User: The target is a minor tail protein: MSTVYLILNETTFIGTDQVTTEPVEVYDNLQGAMDWIHDLAQDNDVLVEDDANSVYIPPAEGIETDEYYIIEMELKS

The starting nanobody, numbered sequentially along its chain, is: QVQLQESGGGLVQAGGSLRLSCAASGIPSSSRQYAWYRQTPGKQRERIAIIVAGDETAYVDSVKGRFTISRDDAKNTMYLQMNSLIPEDTAVYYCNLKQNPNLRREEFWGRGTQVTVSS

The predicted pose of the binder on its target:
Amino acid sequence: MSTVYLILNETTFIGTDQVTTEPVEVYDNLQGAMDWIHDLAQDNDVLVEDDANSVYIPPAEGIETDEYYIIEMELKS
Amino acid sequence: QVQLQESGGGLVQAGGSLRLSCAASGIPSSSRQYAWYRQTPGKQRERIAIIVAGDETAYVDSVKGRFTISRDDAKNTMYLQMNSLIPEDTAVYYCNLKQNPNLRREEFWGRGTQVTVSS
Repeated sequence: MSTVYLILNETTFIGTDQVTTEPVEVYDNLQGAMDWIHDLAQDNDVLVEDDANSVYIPPAEGIETDEYYIIEMELKS
Repeated sequence: QVQLQESGGGLVQAGGSLRLSCAASGIPSSSRQYAWYRQTPGKQRERIAIIVAGDETAYVDSVKGRFTISRDDAKNTMYLQMNSLIPEDTAVYYCNLKQNPNLRREEFWGRGTQVTVSS
């Protein structure tokens, strides 16, 4: 059984309904992924969401929202 | 299981105001992103306002200063206050919810509510 925890970066853009989603990191344990999210939040002086699996960081110019979140996936063999 | 219901649309004279509501039912996550979109016939649907956790907001230039998005998490309801309406604001307005419960990404849409601004 191979459960992995993928961190995705999802961005929305000013003036369009375009959304992009990109993989950032993969962990074989949830705590590793959560630590990554919390470290990112600390580096940006922002709060982690109540369920500790996502964070919004201040967006770069031209970006409306900038979110990082964890999803659970199963590796198939 | 999550359902979104918009209300508050209707006919209003230019210069007037409306307040839209979007009530969420079901099992909404505490980590929620709400957005308002609008669409006129023959045009692409456009995101006009977004509110994320921590009550950070963003708006397209065409509504900035006139529209205000807000939310009441105790009521699982999002609002759009629309002031200084102009005929160009005429559209079907949709609410949108994104959430990530149990490490699974979900997105939901309301059915839309018509806003018509007469000159």

Every structure and binding effect discussed here is computed, not measured.

Does the binder edit N100->Q help or hurt?

Expert: It is predicted to hurt badly. N100, in CDR3, hydrogen-bonds to the target's N53 and I70 backbone and rests against its Y69. With glutamine, no reliable complex emerges. The amide is retained but reaches one carbon farther, probably too far for this site.

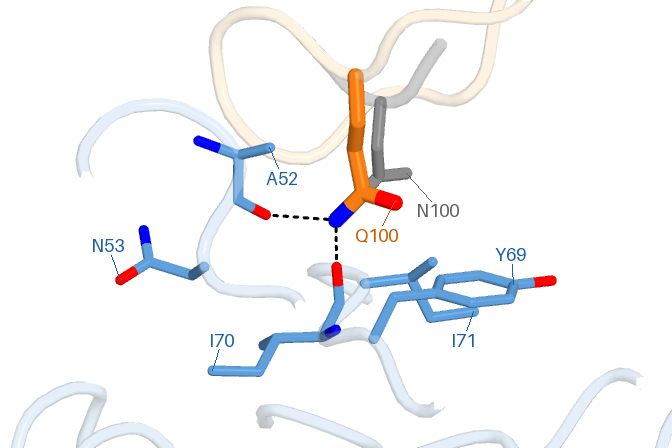
N100->Q, with the old side chain gray, the new one orange and target residues, including N53, Y69 and I70, blue. The close-ups each come from a single predicted structure, whose polar contacts are dashed; the discussion ignores those that don't recur across predictions.

User: S30->I would impair recognition of the target. True?

Expert: Not true; predicted recognition stays steady. Serine and isoleucine at this CDR1 position both only graze the target's D51, so the extra hydrophobic bulk seems to have little to grip.

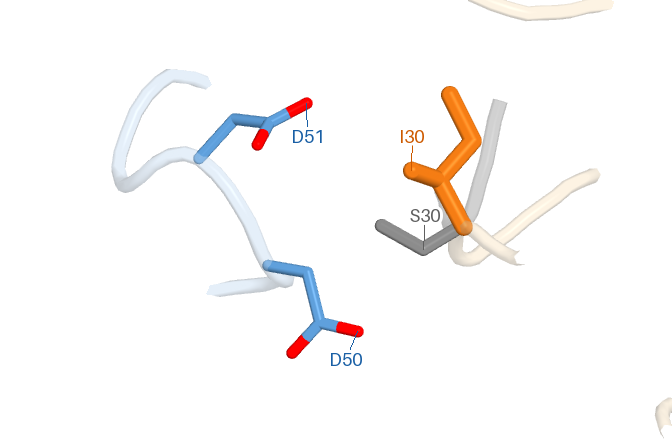
S30->I beside target D50 and D51.

User: How would you describe the impact of V52->F on binding?

Expert: Strongly negative, by prediction. V52, in CDR2, sits against the target's Y56, and with phenylalanine the binding arrangement becomes uncertain. A large ring may not fit where the compact valine does.

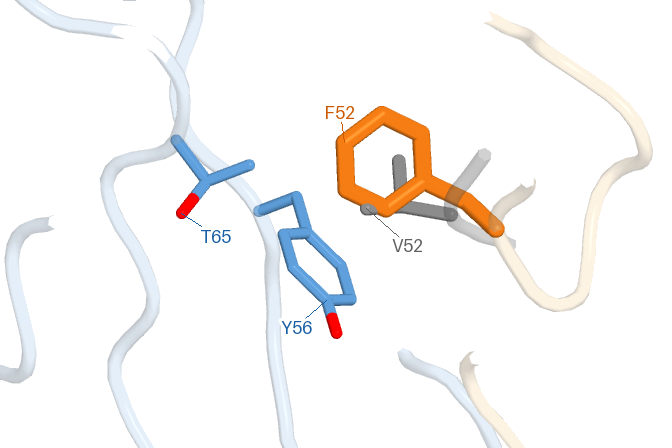
V52->F with target Y56 and T65.

User: Is the variant with S30->A, L103->N and R105->K predicted to improve on the reference, the best design so far?

Expert: No, it is a large predicted step backward, with no dependable placement. S30 is peripheral, but in CDR3, L103 nestles among the target's Y5, N53, I70, I71 and E72, while R105 forms salt bridges with its E10 and E67. Losing leucine's nonpolar surface could be costly, though the edits cannot be separated here.

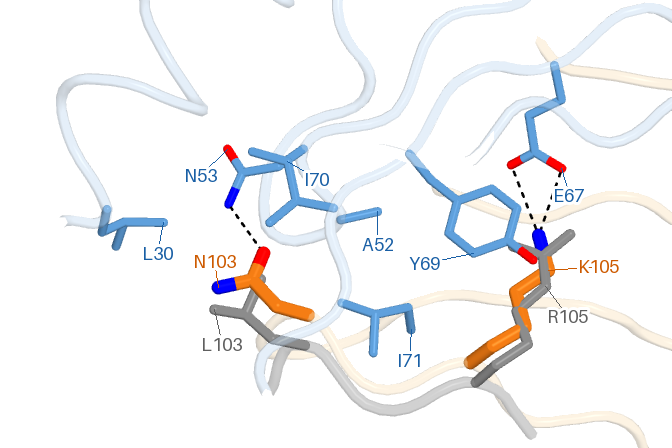
L103->N and R105->K with target residues including N53, E67, Y69 and I70.

User: Rank A53->M, L103->H and R105->F together against the reference: which binds more strongly?

Expert: The reference, by a wide predicted margin. The variant finds no convincing fit. It enlarges the CDR2 alanine touching the target's E49, puts a polar ring in leucine's place and removes the charge facing the target's E10 and E67. Any of these could contribute.

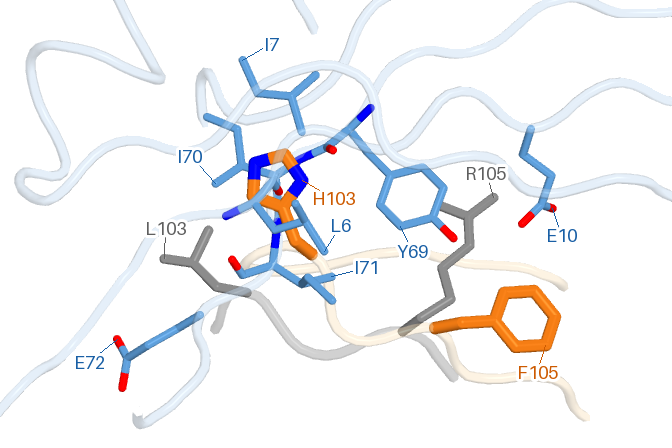
L103->H and R105->F overlaid on the reference pose, near target E10, Y69, I70 and E72.

User: Does I50->S enhance binding?

Expert: Yes, it enhances predicted binding and becomes the reference. In CDR2, I50 lies against the target's E64 and T65, whereas serine hydrogen-bonds to E64. A small hydroxyl plausibly suits that carboxylate better than a hydrocarbon does. In the framework, R45 gains a salt bridge and backbone hydrogen bond with the target's D17, while R47 loses its bonds to the backbone of target F13 and T16.

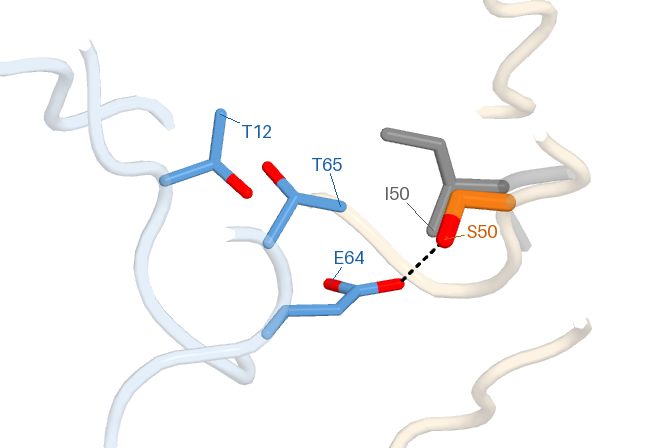
I50->S with target T12, E64 and T65.

User: Do S31->R, Y59->N and N100->D together help or hurt?

Expert: They are predicted to hurt greatly, leaving no trustworthy pose. In the reference, S31 hydrogen-bonds to the target's E49 and D50 backbone, Y59 just brushes its E64, and N100 bonds to its A52 and I70 backbone. Aspartate cannot donate hydrogen bonds as asparagine does, a possible cause, but it is not tested alone.

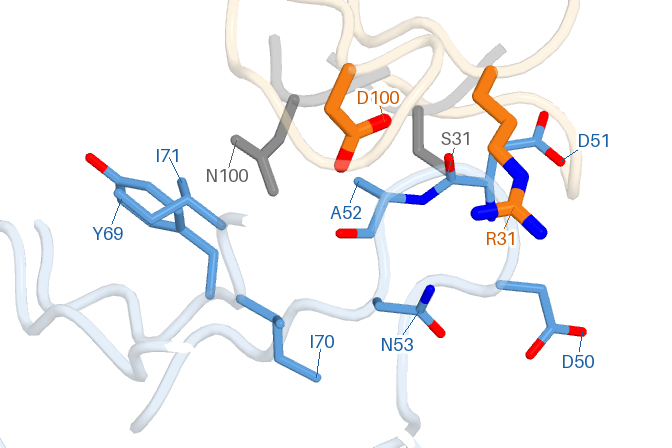
N100->D and S31->R with target residues including D50, A52, Y69 and I70.

User: Combining Q33->Y, L103->N and R105->F would impair recognition. True?

Expert: True, predicted recognition is severely impaired, and the binder has no settled position. The edits replace the CDR1 glutamine that hydrogen-bonds to the target's Y56, the leucine bedded around its I70 and the arginine paired with its E10 and E67. The blame cannot be divided.

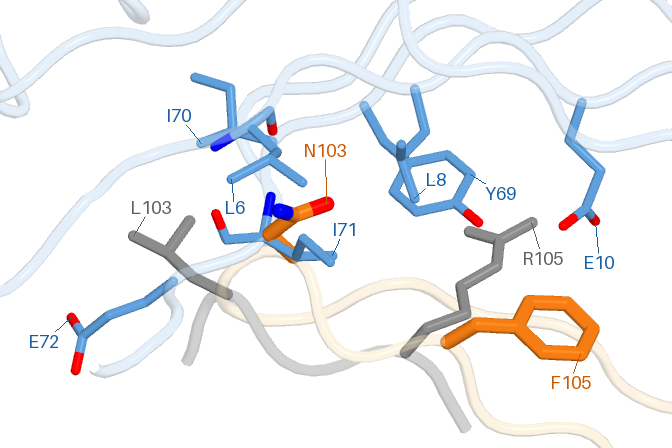
L103->N and R105->F overlaid on the reference pose, near target E10, Y69, I70 and E72.

User: What is the impact of Q33->R by itself?

Expert: Very negative, the prediction suggests. Q33 both touches and hydrogen-bonds to the target's Y56, and with arginine no credible complex forms. The longer, charged side chain may be hard to accommodate with the binder's other residues as they are.

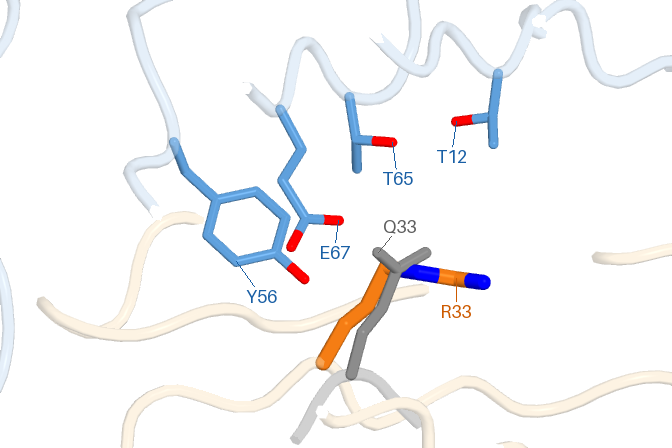
Q33->R with target T12, Y56, T65 and E67.

User: Is S30->D predicted to be an improvement on the reference?

Expert: No, a large predicted step backward. Like serine, aspartate only skims the target's D51, and the binder's R47 loses a hydrogen bond to target T12. Since isoleucine is tolerated here, repulsion from the acidic surface is a likelier explanation than size.

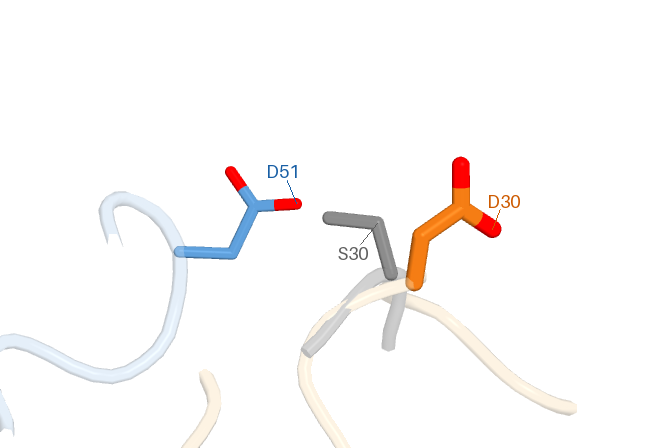
S30->D beside target D51.

User: Which binds more strongly, the reference or a variant with Q33->R, A53->P and P101->Y?

Expert: The variant is predicted to be stronger, and it becomes the reference. The pose shifts, with P53 leaning on the target's Y56 where alanine touched its E49. R33 gives up glutamine's hydrogen bond and only grazes target Y56 and T65. Y101, in CDR3, makes no lasting contact, where proline brushed target D51.

The binder's R47 regains its bonds to the F13 and T16 backbone of the target, and V52 reaches target T65, while Y37 and R45 lose contacts with target D17. Because Q33->R alone fares so poorly, the gain evidently depends on one or both accompanying edits.

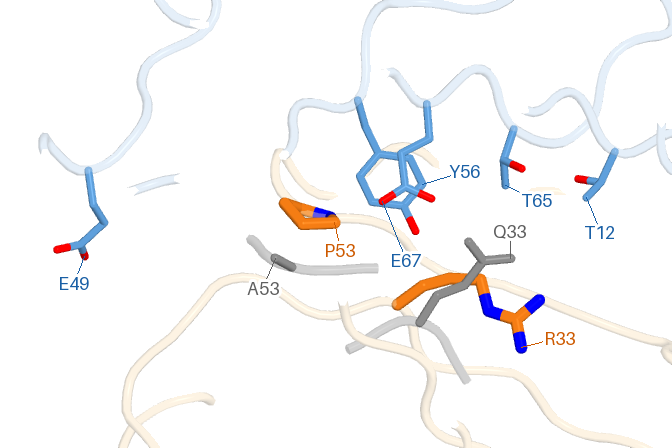
Q33->R and A53->P with target residues including E49, Y56 and T65.

User: Does combining S50->D, N100->D and L103->I enhance binding?

Expert: No, it sharply reduces predicted binding, and no clear pose remains. One aspartate replaces the serine bonded to the target's E64, inviting repulsion. The other replaces the amide bonded to its N53 and I70, while isoleucine reshapes the neighboring packing. None is isolated as the cause.

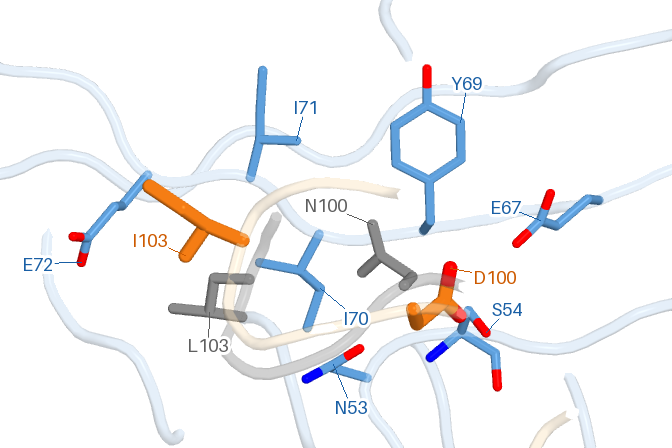
L103->I and N100->D overlaid on the reference pose, near target N53, Y69, I70 and E72.

User: Does R33->V help or hurt?

Expert: It hurts considerably in the prediction. Valine sits against the target's Y56, which arginine only brushes, and the binder's R47 picks up target I14. However, K98 loses its salt bridge to target E10, and N100 loses its hydrogen bond to target N53 and its contact with Y69. The cost may therefore lie in how CDR3 is seated.

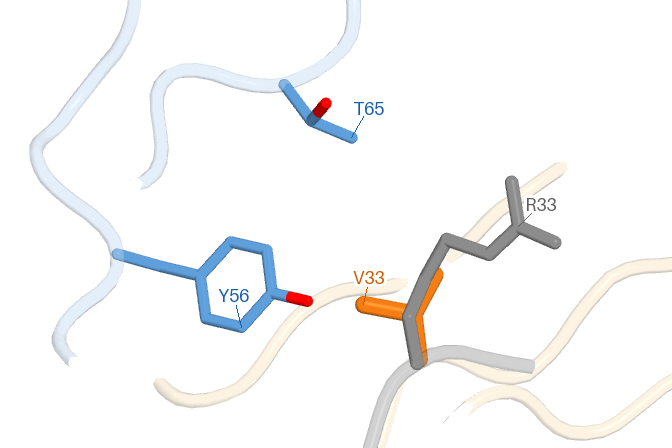
R33->V with target Y56 and T65.

User: P53->L, E56->V and R105->W together would impair recognition. True?

Expert: True, predicted recognition falls steeply, with no well-defined complex. In CDR2, P53 rests on the target's Y56 and E56 on its P59, while tryptophan at 105 cannot keep arginine's salt bridges. Hydrophobic replacements do not serve here as a set, though their individual effects are unknown.

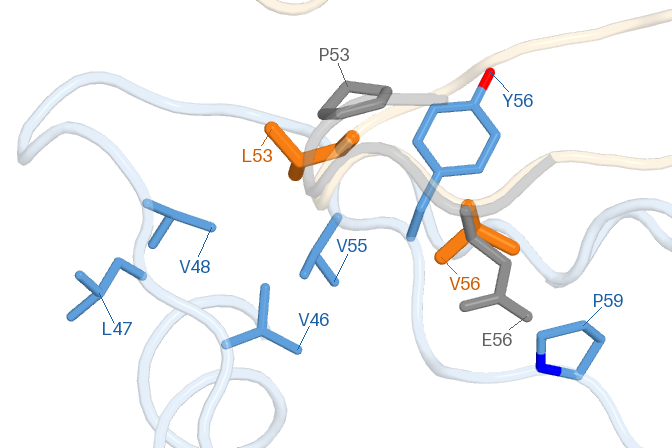
P53->L and E56->V overlaid on the reference pose, near target residues including V55, Y56 and P59.

User: How would you describe the impact of R105->N?

Expert: Negative, as modelled. Asparagine still touches the target's Y69 and adds a hydrogen bond to it, but the salt bridges to target E10 and E67 vanish. The binder's N100 also loses its bonds to target N53 and I70. A short, neutral amide apparently cannot stand in for arginine.

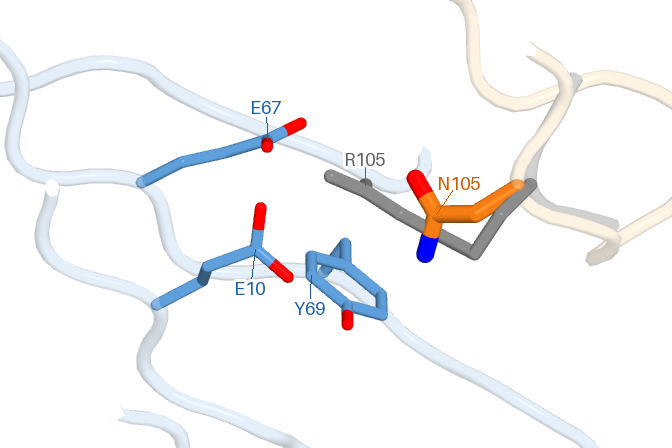
R105->N with target E10, E67 and Y69.

User: Is L103->T predicted to improve on the reference?

Expert: No, it is a predicted step backward. Threonine keeps contact with the target's Y5, I70 and E72, touches I71 and hydrogen-bonds to E72, but no longer reaches L30 or N53. The binder's N100 trades target N53, Y69 and I70 for S54 and E67, and N102 gains a backbone bond to target D51. The new polar contacts seem not to make up for leucine's fuller fit.

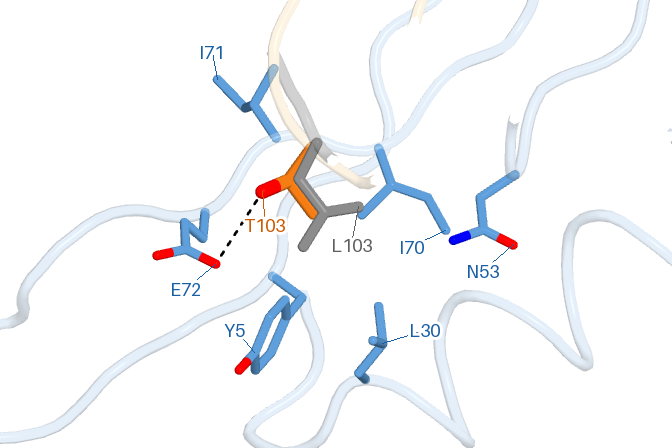
L103->T with target Y5, L30, N53, I70, I71 and E72.

User: Rank R105->K against the reference: which binds more strongly?

Expert: The reference is expected to bind more strongly. Lysine keeps the salt bridges to the target's E10 and E67 and the contact with its Y69, yet the binder's N100 again loses its bonds to target N53 and I70. Charge alone is apparently insufficient; arginine's broad guanidinium group may help position the loop.

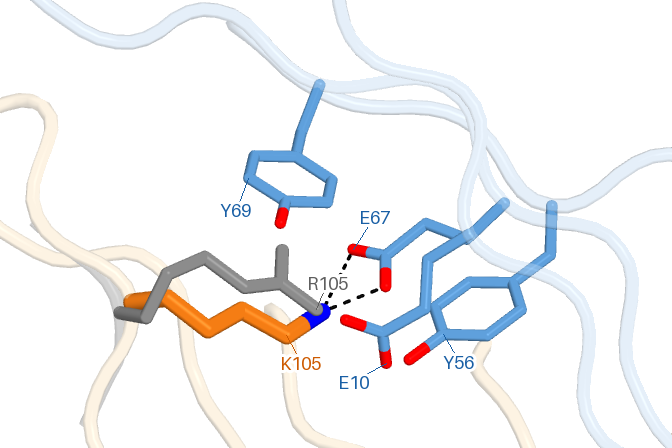
R105->K with target E10, Y56, E67 and Y69.

User: Does R32->G enhance binding?

Expert: Yes, predicted binding improves, and this becomes the reference. Neither residue at this CDR1 position holds a steady contact with the target. Framework V60 gains a contact with target I14, but the contacts do not really explain the result. Glycine may let the loop settle differently.

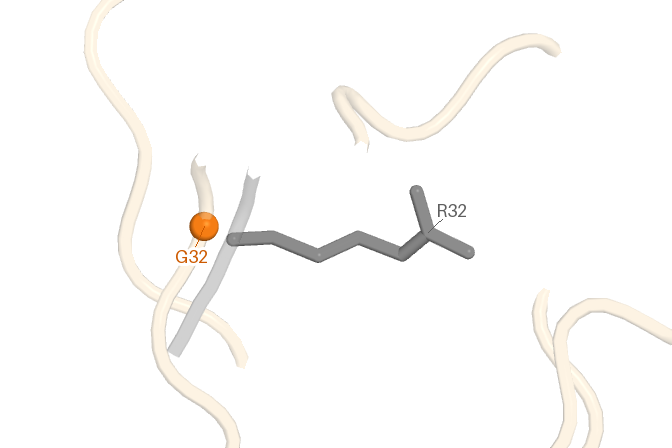
R32->G, with no target residue close enough to draw.

User: Do R33->F, E56->L and L103->S together help or hurt?

Expert: They hurt heavily in the prediction, which yields no reliable placement. In the reference, R33 lies against the target's Y56, E56 against its P59, and L103 in the patch around its Y5, L30 and I70. Serine would probably underfill that patch, as threonine seems to, but the other edits may matter too.

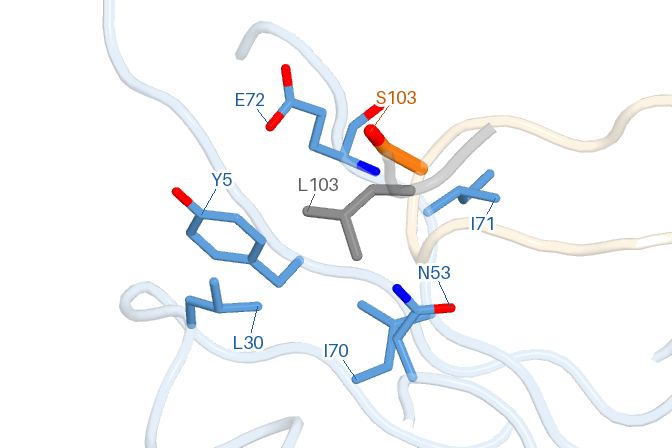
L103->S overlaid on the reference pose, near target Y5, L30, N53, I70, I71 and E72.

User: Which design is best overall?

Expert: The one carrying R32->G, Q33->R, I50->S, A53->P and P101->Y, with a confidently modelled interface and predicted binding far better than the start: QVQLQESGGGLVQAGGSLRLSCAASGIPSSSGRYAWYRQTPGKQRERIASIVPGDETAYVDSVKGRFTISRDDAKNTMYLQMNSLIPEDTAVYYCNLKQNYNLRREEFWGRGTQVTVSS

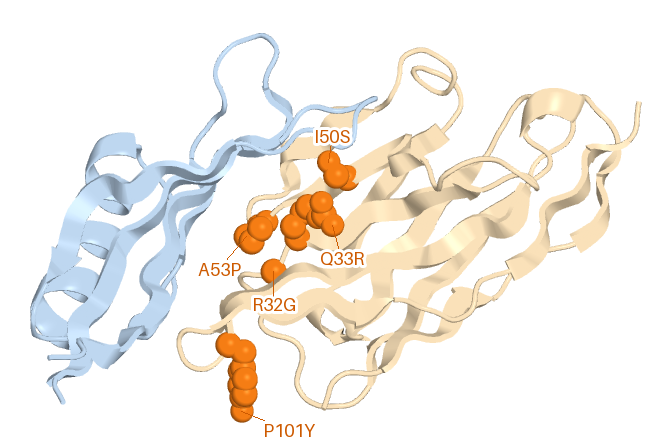
The final complex, with the target pale blue, the binder pale orange and side chains that differ from the start as orange spheres.

User: What does this target want from a binder?

Expert: In CDR3, the predictions favor N100 for hydrogen bonds to the target's N53 and I70, L103 to fill the patch around its Y5, L30 and I70, and K98 and R105 to meet its E10, with R105 also reaching E67.

Around the target's Y56, they favor compact V52, along with R33 and P53, a pair supported only in combination with Y101. The target's E64 suits a small hydrogen-bond donor at 50 and a salt bridge from framework R47. The binder's E56, A58 and V60 add packing, and glycine is preferred at 32.

The predictions argue against an acidic residue at 30, an aromatic ring at 52, valine at 33, a longer amide at 100, a small polar residue at 103, and replacing R105, even with lysine.